Substitutions in a minibinder against a bacterial four helix bundle protein

Target, a bacterial four helix bundle protein: MAPDSSDYSYKRLIAWQKADILALEIYKATRMFPKHELYGITSQIRRSALSVVLNIIEGYARQNKNEFRQFLRIAYGSLVETEYLLYFAKEQTYLTEVEYVKLEGLKKECGQVLWKLLKSQNV

Starting binder: DREEALREIFKDVYRRYAPYLPREELKPSAREFVRALGPSRGSFSDRFVAELTDELLRIAEAVRRRRQ

Folding the sequences together gives this model.
């Protein structure tokens, strides 16, 4: 359903819901990262995860199919960056195996839904 | 107007995430939030960006004070 631009309309998008959960869990997990990474990987992964969320919202708010598709492509690129940074954080031992598996699962779910939404914008 | 509506939405999104951050990370996170908007094309006026940044910094400060 495409509601009439109320503040709640983008919240019905499953892609947004999955991106929001992923970003929230990344914010939580990165609290335990070493302080020397605050402006390194911590900042980078928070930014990339948040970018997924914000681009879905902005694309939806433009109420134009071509612009929405463009923003969804940007969001998907940010999700791929997030995937790499999760792997990198695991390799640095900043994430436990349990944390990594959980976050990768959330990323995978978000990616599947986001890709489906992106493909649905082709007429 | 679109920028006005988005400004309020972005503030609400930031309010959702900010409480999960340690105190020393709140101010930087407000700036990083605005930088997460960077890939947007044809994007926001300089006024919008400045106003949003100021609002997020104020939200960050409010969260920081509540954590004392």
């Amino acid at each position: 359903m495409a509601p009439d631009s109320s503040d709640y309309s983008y919240k019905r998008l499953i892609a947004w819901q999955k991106a929001d959960i992923l970003a929230l869990e990344i914010y939580k997990a990165t609290r335990m990262f070493p302080k020397h990474e605050l402006y390194g990987i911590t900042s980078q992964i928070r930014r990339s995860a948040l970018s997924v969320v914000l681009n879905i919202i902005e694309g939806y708010a433009r109420q134009n199919k071509n612009e929405f598709r463009q923003f969804l492509r940007i969001a998907y690129g940010s999700l791929v960056e997030t995937e790499y940074l999760l792997y990198f954080a695991k390799e640095q031992t900043y994430l436990t195996e349990v944390e990594y598996v959980k976050l990768e699962g959330l990323k995978k779910e978000c990616g599947q839904v986001l890709w489906k939404l992106l493909k649905s914008q082709n007429v | 107007d679109r920028e006005e509506a988005l400004r309020e939405i972005f503030k609400d999104v930031y309010r959702r995430y900010a409480p999960y951050l340690p105190r020393e990370e709140l101010k930087p996170s407000a700036r990083e939030f605005v930088r997460a908007l960077g890939p947007s094309r044809g994007s926001f006026s300089d006024r919008f960006v400045a106003e949003l940044t100021d609002e997020l910094l104020r939200i960050a400060e409010a969260v920081r004070r509540r954590r004392q």

Every structure and binding outcome described here comes from computation, not from experiment.

1. P28Q+S40A is expected to enhance affinity over the starting binder, the first template. Q28 rests against target Y39 as the proline did. A40 stays against target F71 but gives up the serine's hydrogen bond to target E58, which therefore seems dispensable. The contacts do not explain the gain or assign it to either substitution. This candidate becomes the template.

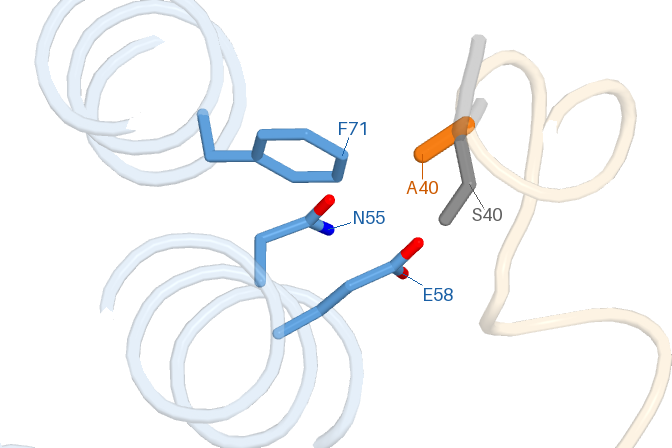
S40A with target N55, E58 and F71, showing the old side chain in gray, the new one in orange and target residues in blue. Throughout, dashed lines are the polar contacts of just the one model drawn; the text follows the consensus of the predictions, so the two can differ.

2. With E24D+R41N, predicted binding is improved. Binder E24 forms a salt bridge with target K35, whereas the shorter D24 only grazes that lysine in this model. Loop position 41 has no lasting target contact as either arginine or asparagine, so the benefit has no evident source at the interface. Both substitutions are carried forward.

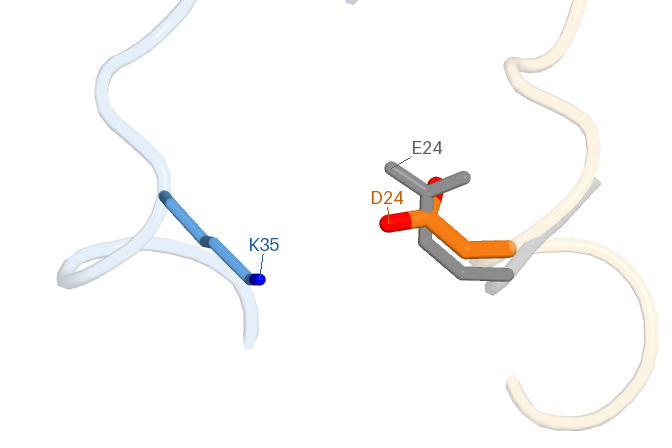
E24D beside target K35.

3. Y20Q+E32D leaves predicted binding essentially unchanged. Q20 trades the tyrosine's contact with target L24 for one with Y27, while keeping contact with target K28 and a backbone hydrogen bond to target R31. D32 preserves the hydrogen bond to target S43, and binder R35 and A36 gain contacts with target R47 and S51, respectively. Small gains and losses may cancel. The template stays as it is.

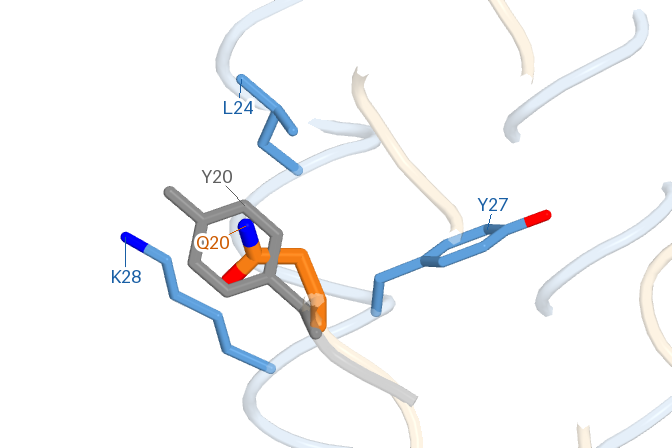
Y20Q with target L24, Y27 and K28.

4. The modelled interaction gets weaker with R2E+I9F. In binder helix 1, R2 lies against target R62, while E2 only brushes target A61 and R62, despite its complementary charge. F9 retains the isoleucine's contacts with target Y10 and I57 and adds S6. Binder V13 now meets target V53, but binder R16 loses its packing against target D20. Either the lost arginine contact or a helix shifted by the bulky ring could be responsible. Neither substitution is kept.

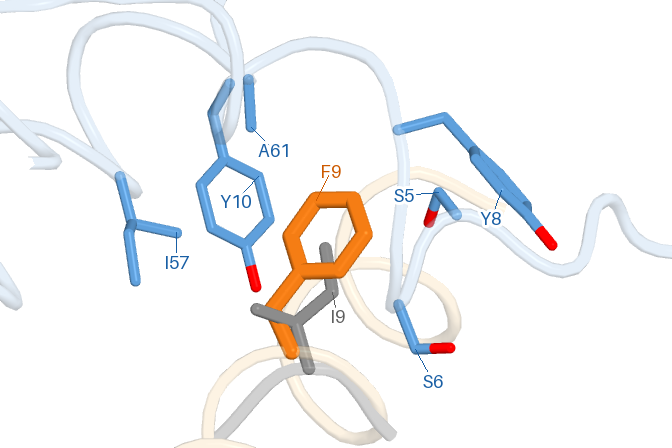
I9F among target S6, Y8, Y10, I57 and A61.

5. L6K+D12E is expected to reduce affinity. Both new side chains form salt bridges, K6 with target E58 and E12 with target K11. However, the leucine's contact with target A61 disappears, K6 sits near the like charge of target R62, and binder R2 no longer rests against that arginine. Exposed ion pairs may be poor compensation for lost nonpolar packing and added repulsion. The candidate is set aside.

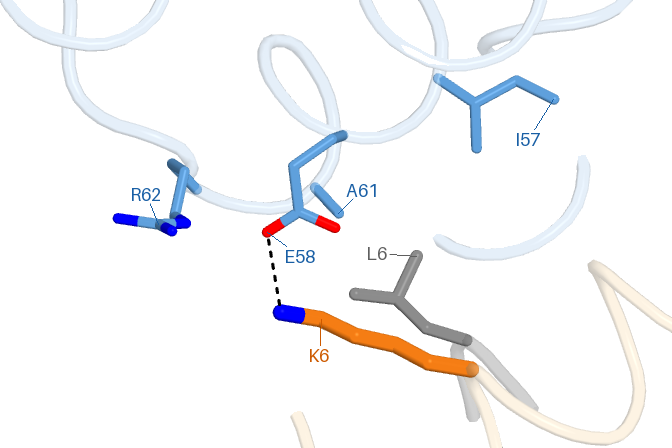
L6K with target I57, E58, A61 and R62.

6. For E8L+E32K, predicted binding is sharply reduced. The candidate cannot be placed reliably on the target, so its contacts are unknown. In the template, E8 has no stable partner, while E32 hydrogen-bonds to target S43, near target R46 and R47. A lysine would plausibly be repelled by this basic patch, although E8L may also contribute. The template is retained.

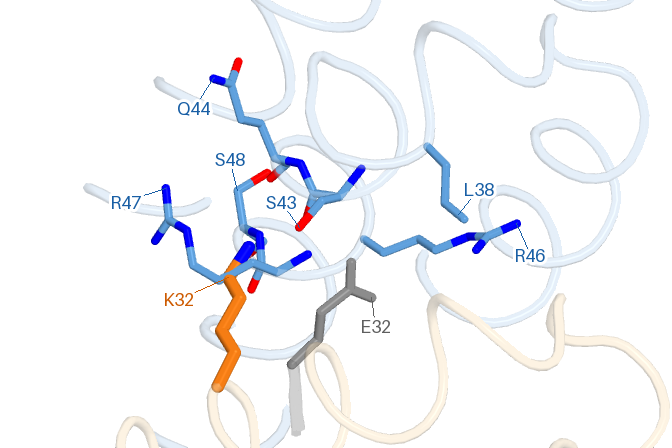
E32K laid onto the template's pose, near target L38, S43, R46 and R47.

7. Y17M+F44M makes the modelled interaction much weaker. Binder Y17 lies among target A23, L24, Y27 and L50 and hydrogen-bonds to target D20. Methionine loses that bond and the A23 contact, and binder R16 stops packing against D20. In the binder loop, M44 hardly reaches target E58, where the phenylalanine rested. Flexible chains appear to replace these rings poorly, though the two effects cannot be separated. Both substitutions are dropped.

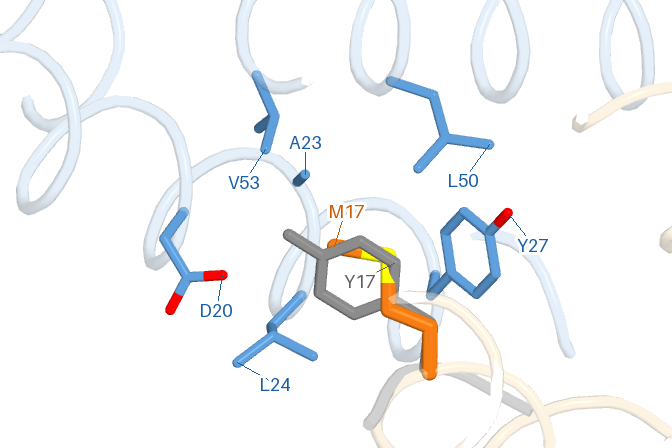
Y17M surrounded by target D20, A23, L24, Y27, L50 and V53.

8. Predicted binding is reduced by R2D+F33M. D2 loses the arginine's contact with target R62 and finds no replacement. In helix 2, M33 covers target L50 and L54 as the phenylalanine did, and binder A36 gains a contact with target S51. As in candidate 4, an acid at position 2 accompanies a loss, but methionine may also fit the leucines less snugly than a flat ring. The template stands.

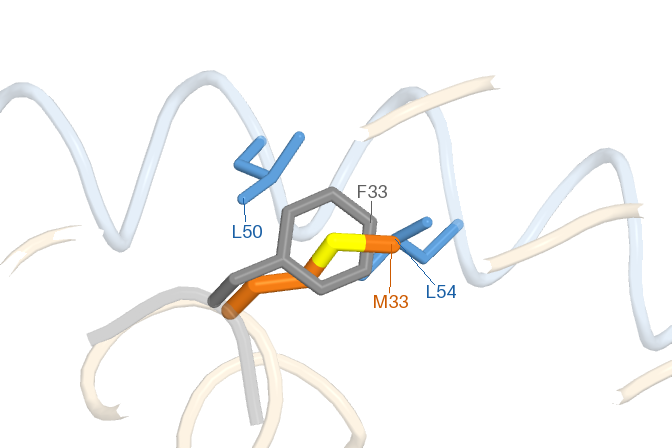
F33M facing target L50 and L54.

9. R16E+Y17E is expected to reduce affinity greatly. No dependable bound arrangement emerges. In the template, both residues engage target D20, R16 through a salt bridge and Y17 through a hydrogen bond. Two glutamates would face that aspartate with like charges, and one would occupy the tyrosine's largely nonpolar site, which probably accounts for the loss. The candidate is discarded.

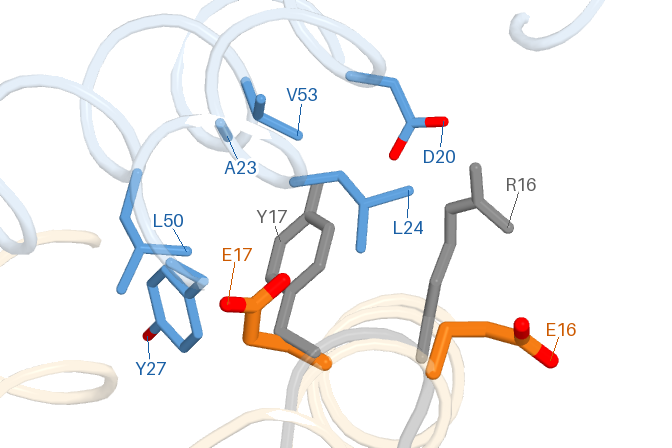
R16E+Y17E laid onto the template's pose, with target D20, A23, L24, Y27 and L50.

10. With A5R+E32D, the modelled interaction gets stronger. A5 has no consistent target contact, whereas R5 reaches from helix 1 to form a salt bridge with target D7. D32 keeps the hydrogen bond to target S43, and binder R35 and A36 pick up target R47 and S51. Those helix 2 changes also appear in candidate 3 without a net gain, which points toward the new salt bridge, although Y20Q could have masked a benefit there. This candidate becomes the template.

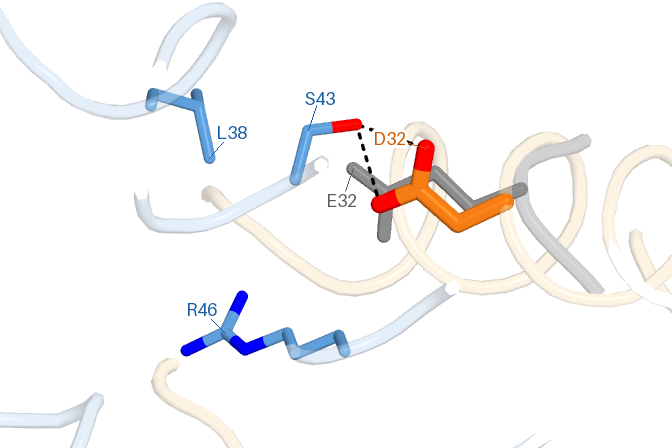
E32D with target L38, S43 and R46.

11. F10Y+D12E lowers predicted binding. Y10 sits against target L54, as F10 does. E12 turns a glancing contact with target Y8 into packing and a hydrogen bond, and adds a salt bridge to target K11. These added contacts do not explain the decline. One possibility is that the tyrosine hydroxyl sheds water beside the leucine without finding a partner. Neither substitution is adopted.

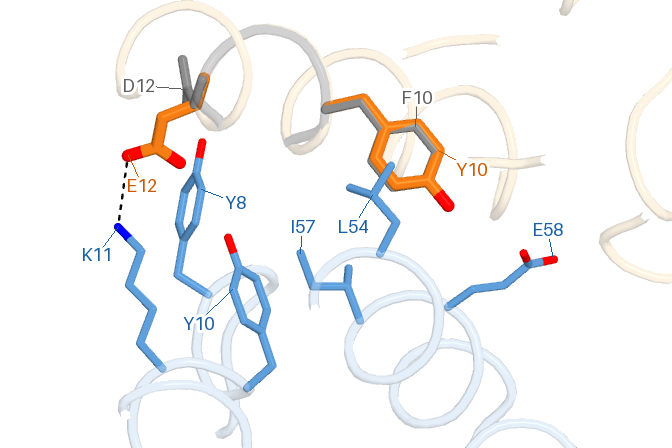
F10Y+D12E with target Y8, Y10, K11, L54, I57 and E58.

12. The modelled interaction becomes far weaker with I9R+Y17F. F17 keeps the ring's contacts with target A23, L24, Y27 and L50 but cannot hydrogen-bond to target D20. R9 retains target Y8, Y10 and I57 and touches target D7 without forming a salt bridge. Elsewhere, binder F10 and V13 gain nonpolar contacts, while binder S43 loses a hydrogen bond to target R62. The missing hydroxyl and a charge in the isoleucine's hydrophobic site are both plausible causes. The template is kept.

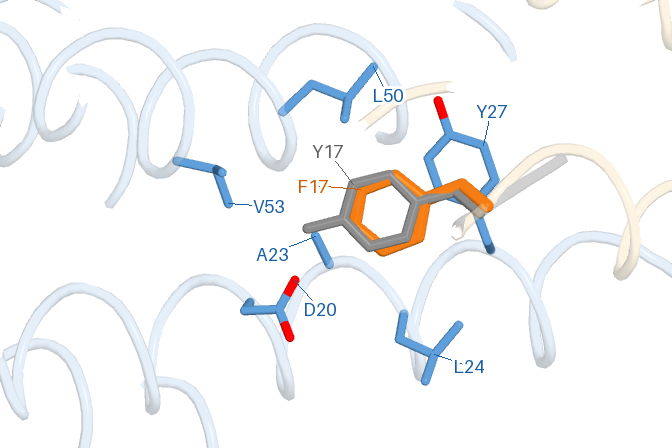
Y17F with target D20, A23, L24, Y27 and L50.

13. For D1S+F44Y, predicted binding is about the same. The binder's first residue has no persistent target contact in either form. Y44 stays against target E58 and adds a hydrogen bond to it, which may do little more than replace bonds to water. The candidate is not carried forward.

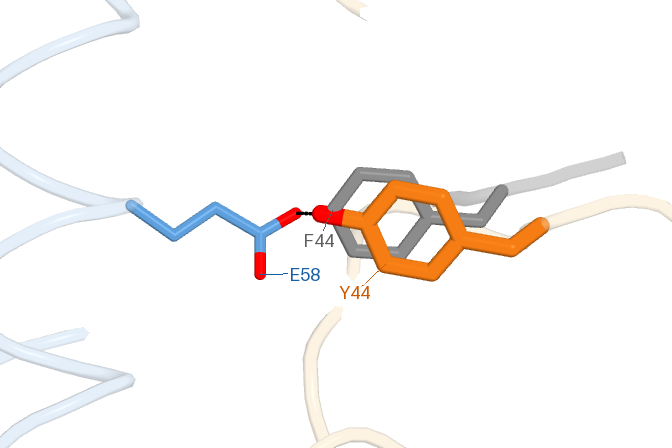
F44Y beside target E58.

14. V13L+Y20N has no clear effect on expected affinity. Like valine, L13 only skims target V53, L54 and I57, and it brushes target W16 instead of Y10. N20 keeps the contact with target K28 but loses L24, and binder R16 loses its packing against target D20. Together with candidate 3, this suggests that position 20 does not need an aromatic ring. The template remains in place.

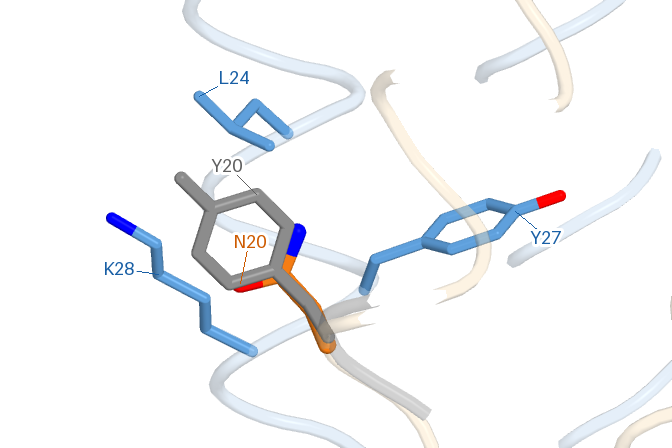
Y20N with target L24, Y27 and K28.

15. F10Y+E25Q is expected to reduce affinity. Y10 again contacts target L54. Q25 stays against target L38 but exchanges salt bridges with target K35 and R46 for hydrogen bonds to R46 and the backbone of target R31. Binder D24 also loses the salt bridge it makes with K35 in the current template. A neutral amide probably suits this basic patch less well, but F10Y, shared with candidate 11, may contribute. Neither is retained.

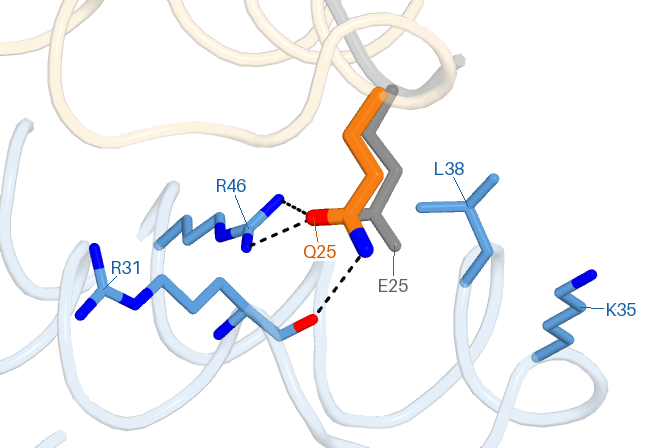
E25Q among target R31, K35, L38 and R46.

16. With D1Y+E4F, predicted binding is reduced. Neither position holds a contact with the target before or after, and the one change elsewhere is a new contact between binder P39 and target I74. The interface offers no explanation, though replacing two acids with aromatics might destabilize the start of helix 1. The candidate is set aside.

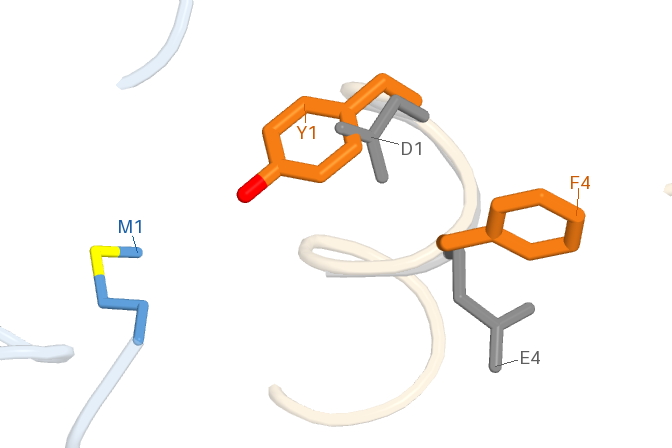
D1Y+E4F shown with target M1.

17. R16E+E25A greatly weakens the modelled interaction. E16 replaces the salt bridge to target D20 with a close pair of negative charges. A25 still touches target L38 but cannot pair with target K35 or R46, and binder P22 loses its contact with target R31. Disrupting charge complementarity at two separate patches likely explains the size of the loss. The template is unchanged.

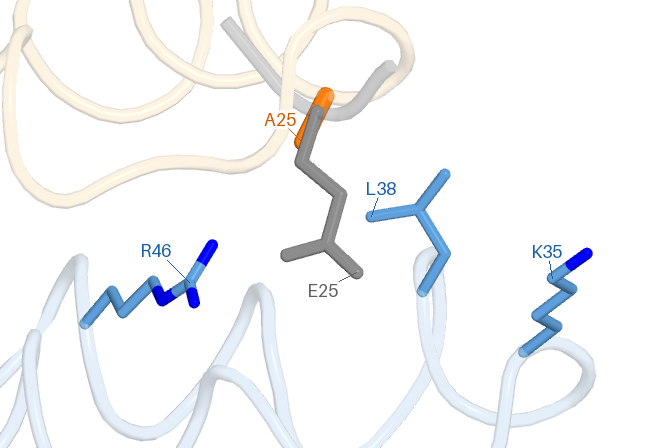
E25A with target K35, L38 and R46.

18. For R5I+A36L, expected affinity falls steeply. The bound model is too uncertain to show new contacts. Isoleucine cannot reproduce the salt bridge from binder R5 to target D7. Binder A36 already fits against target R47, L50 and S51, so leucine may be too large and push helix 2 away. Both substitutions are rejected.

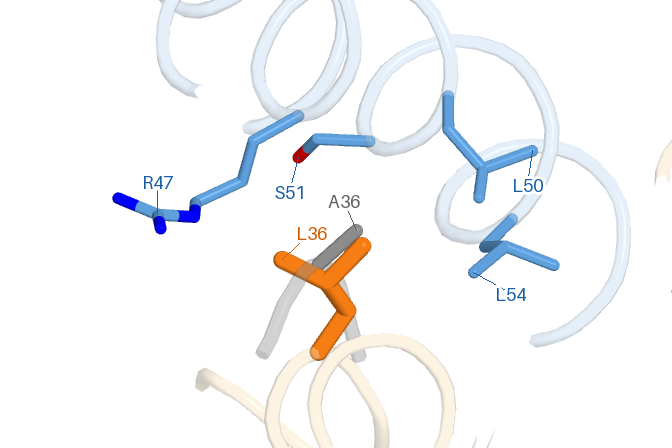
A36L with target R47, L50, S51 and L54.

The best design overall is candidate 10, which carries A5R+E24D+P28Q+E32D+S40A+R41N. Its predicted binding is much improved over the starting binder, and its interface is modelled with confidence.

Final binder: DREERLREIFKDVYRRYAPYLPRDELKQSARDFVRALGPANGSFSDRFVAELTDELLRIAEAVRRRRQ

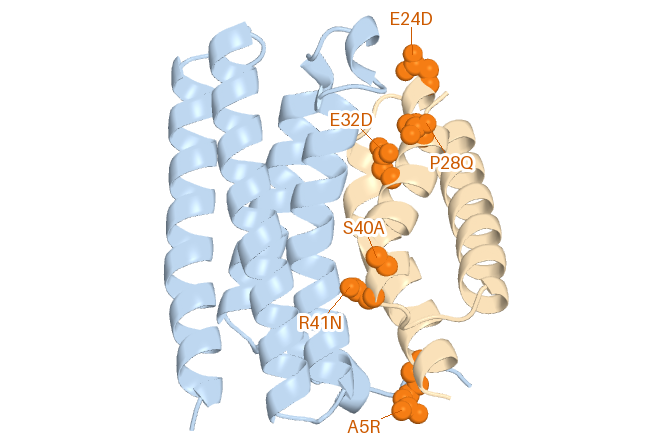
The final complex, with the target in pale blue, the binder in pale orange and side chains that differ from the start as orange spheres.

The predictions favor a nonpolar center bordered by matched charges, although paired substitutions make each position's preference an inference. In the center, binder L6 and I9 cover target A61, Y10 and I57, while binder F10, F33 and L37 gather around target L54 and L50. Position 17 appears to need tyrosine, whose ring lies among target A23, L24, Y27 and L50 while its hydroxyl reaches D20. Position 36 seems best kept small.

Around this center, the models favor arginines at binder positions 5 and 16, facing target D7 and D20, and acids at 24, 25 and 32, facing the region of target K35, S43 and R46. They also favor keeping binder R2, which pairs with target E58 in the final model. Position 20 appears to tolerate polar amides, and position 44 either phenylalanine or tyrosine.

The predictions argue against charges at binder positions 6, 9 and 17, charge reversal at 2, 16 or 32, a neutral residue at 25, a hydroxyl at 10 and bulk at 36. Extra hydrogen bonds or salt bridges do not reliably improve predicted binding, and they look most useful when the existing packing and charge pairs stay intact.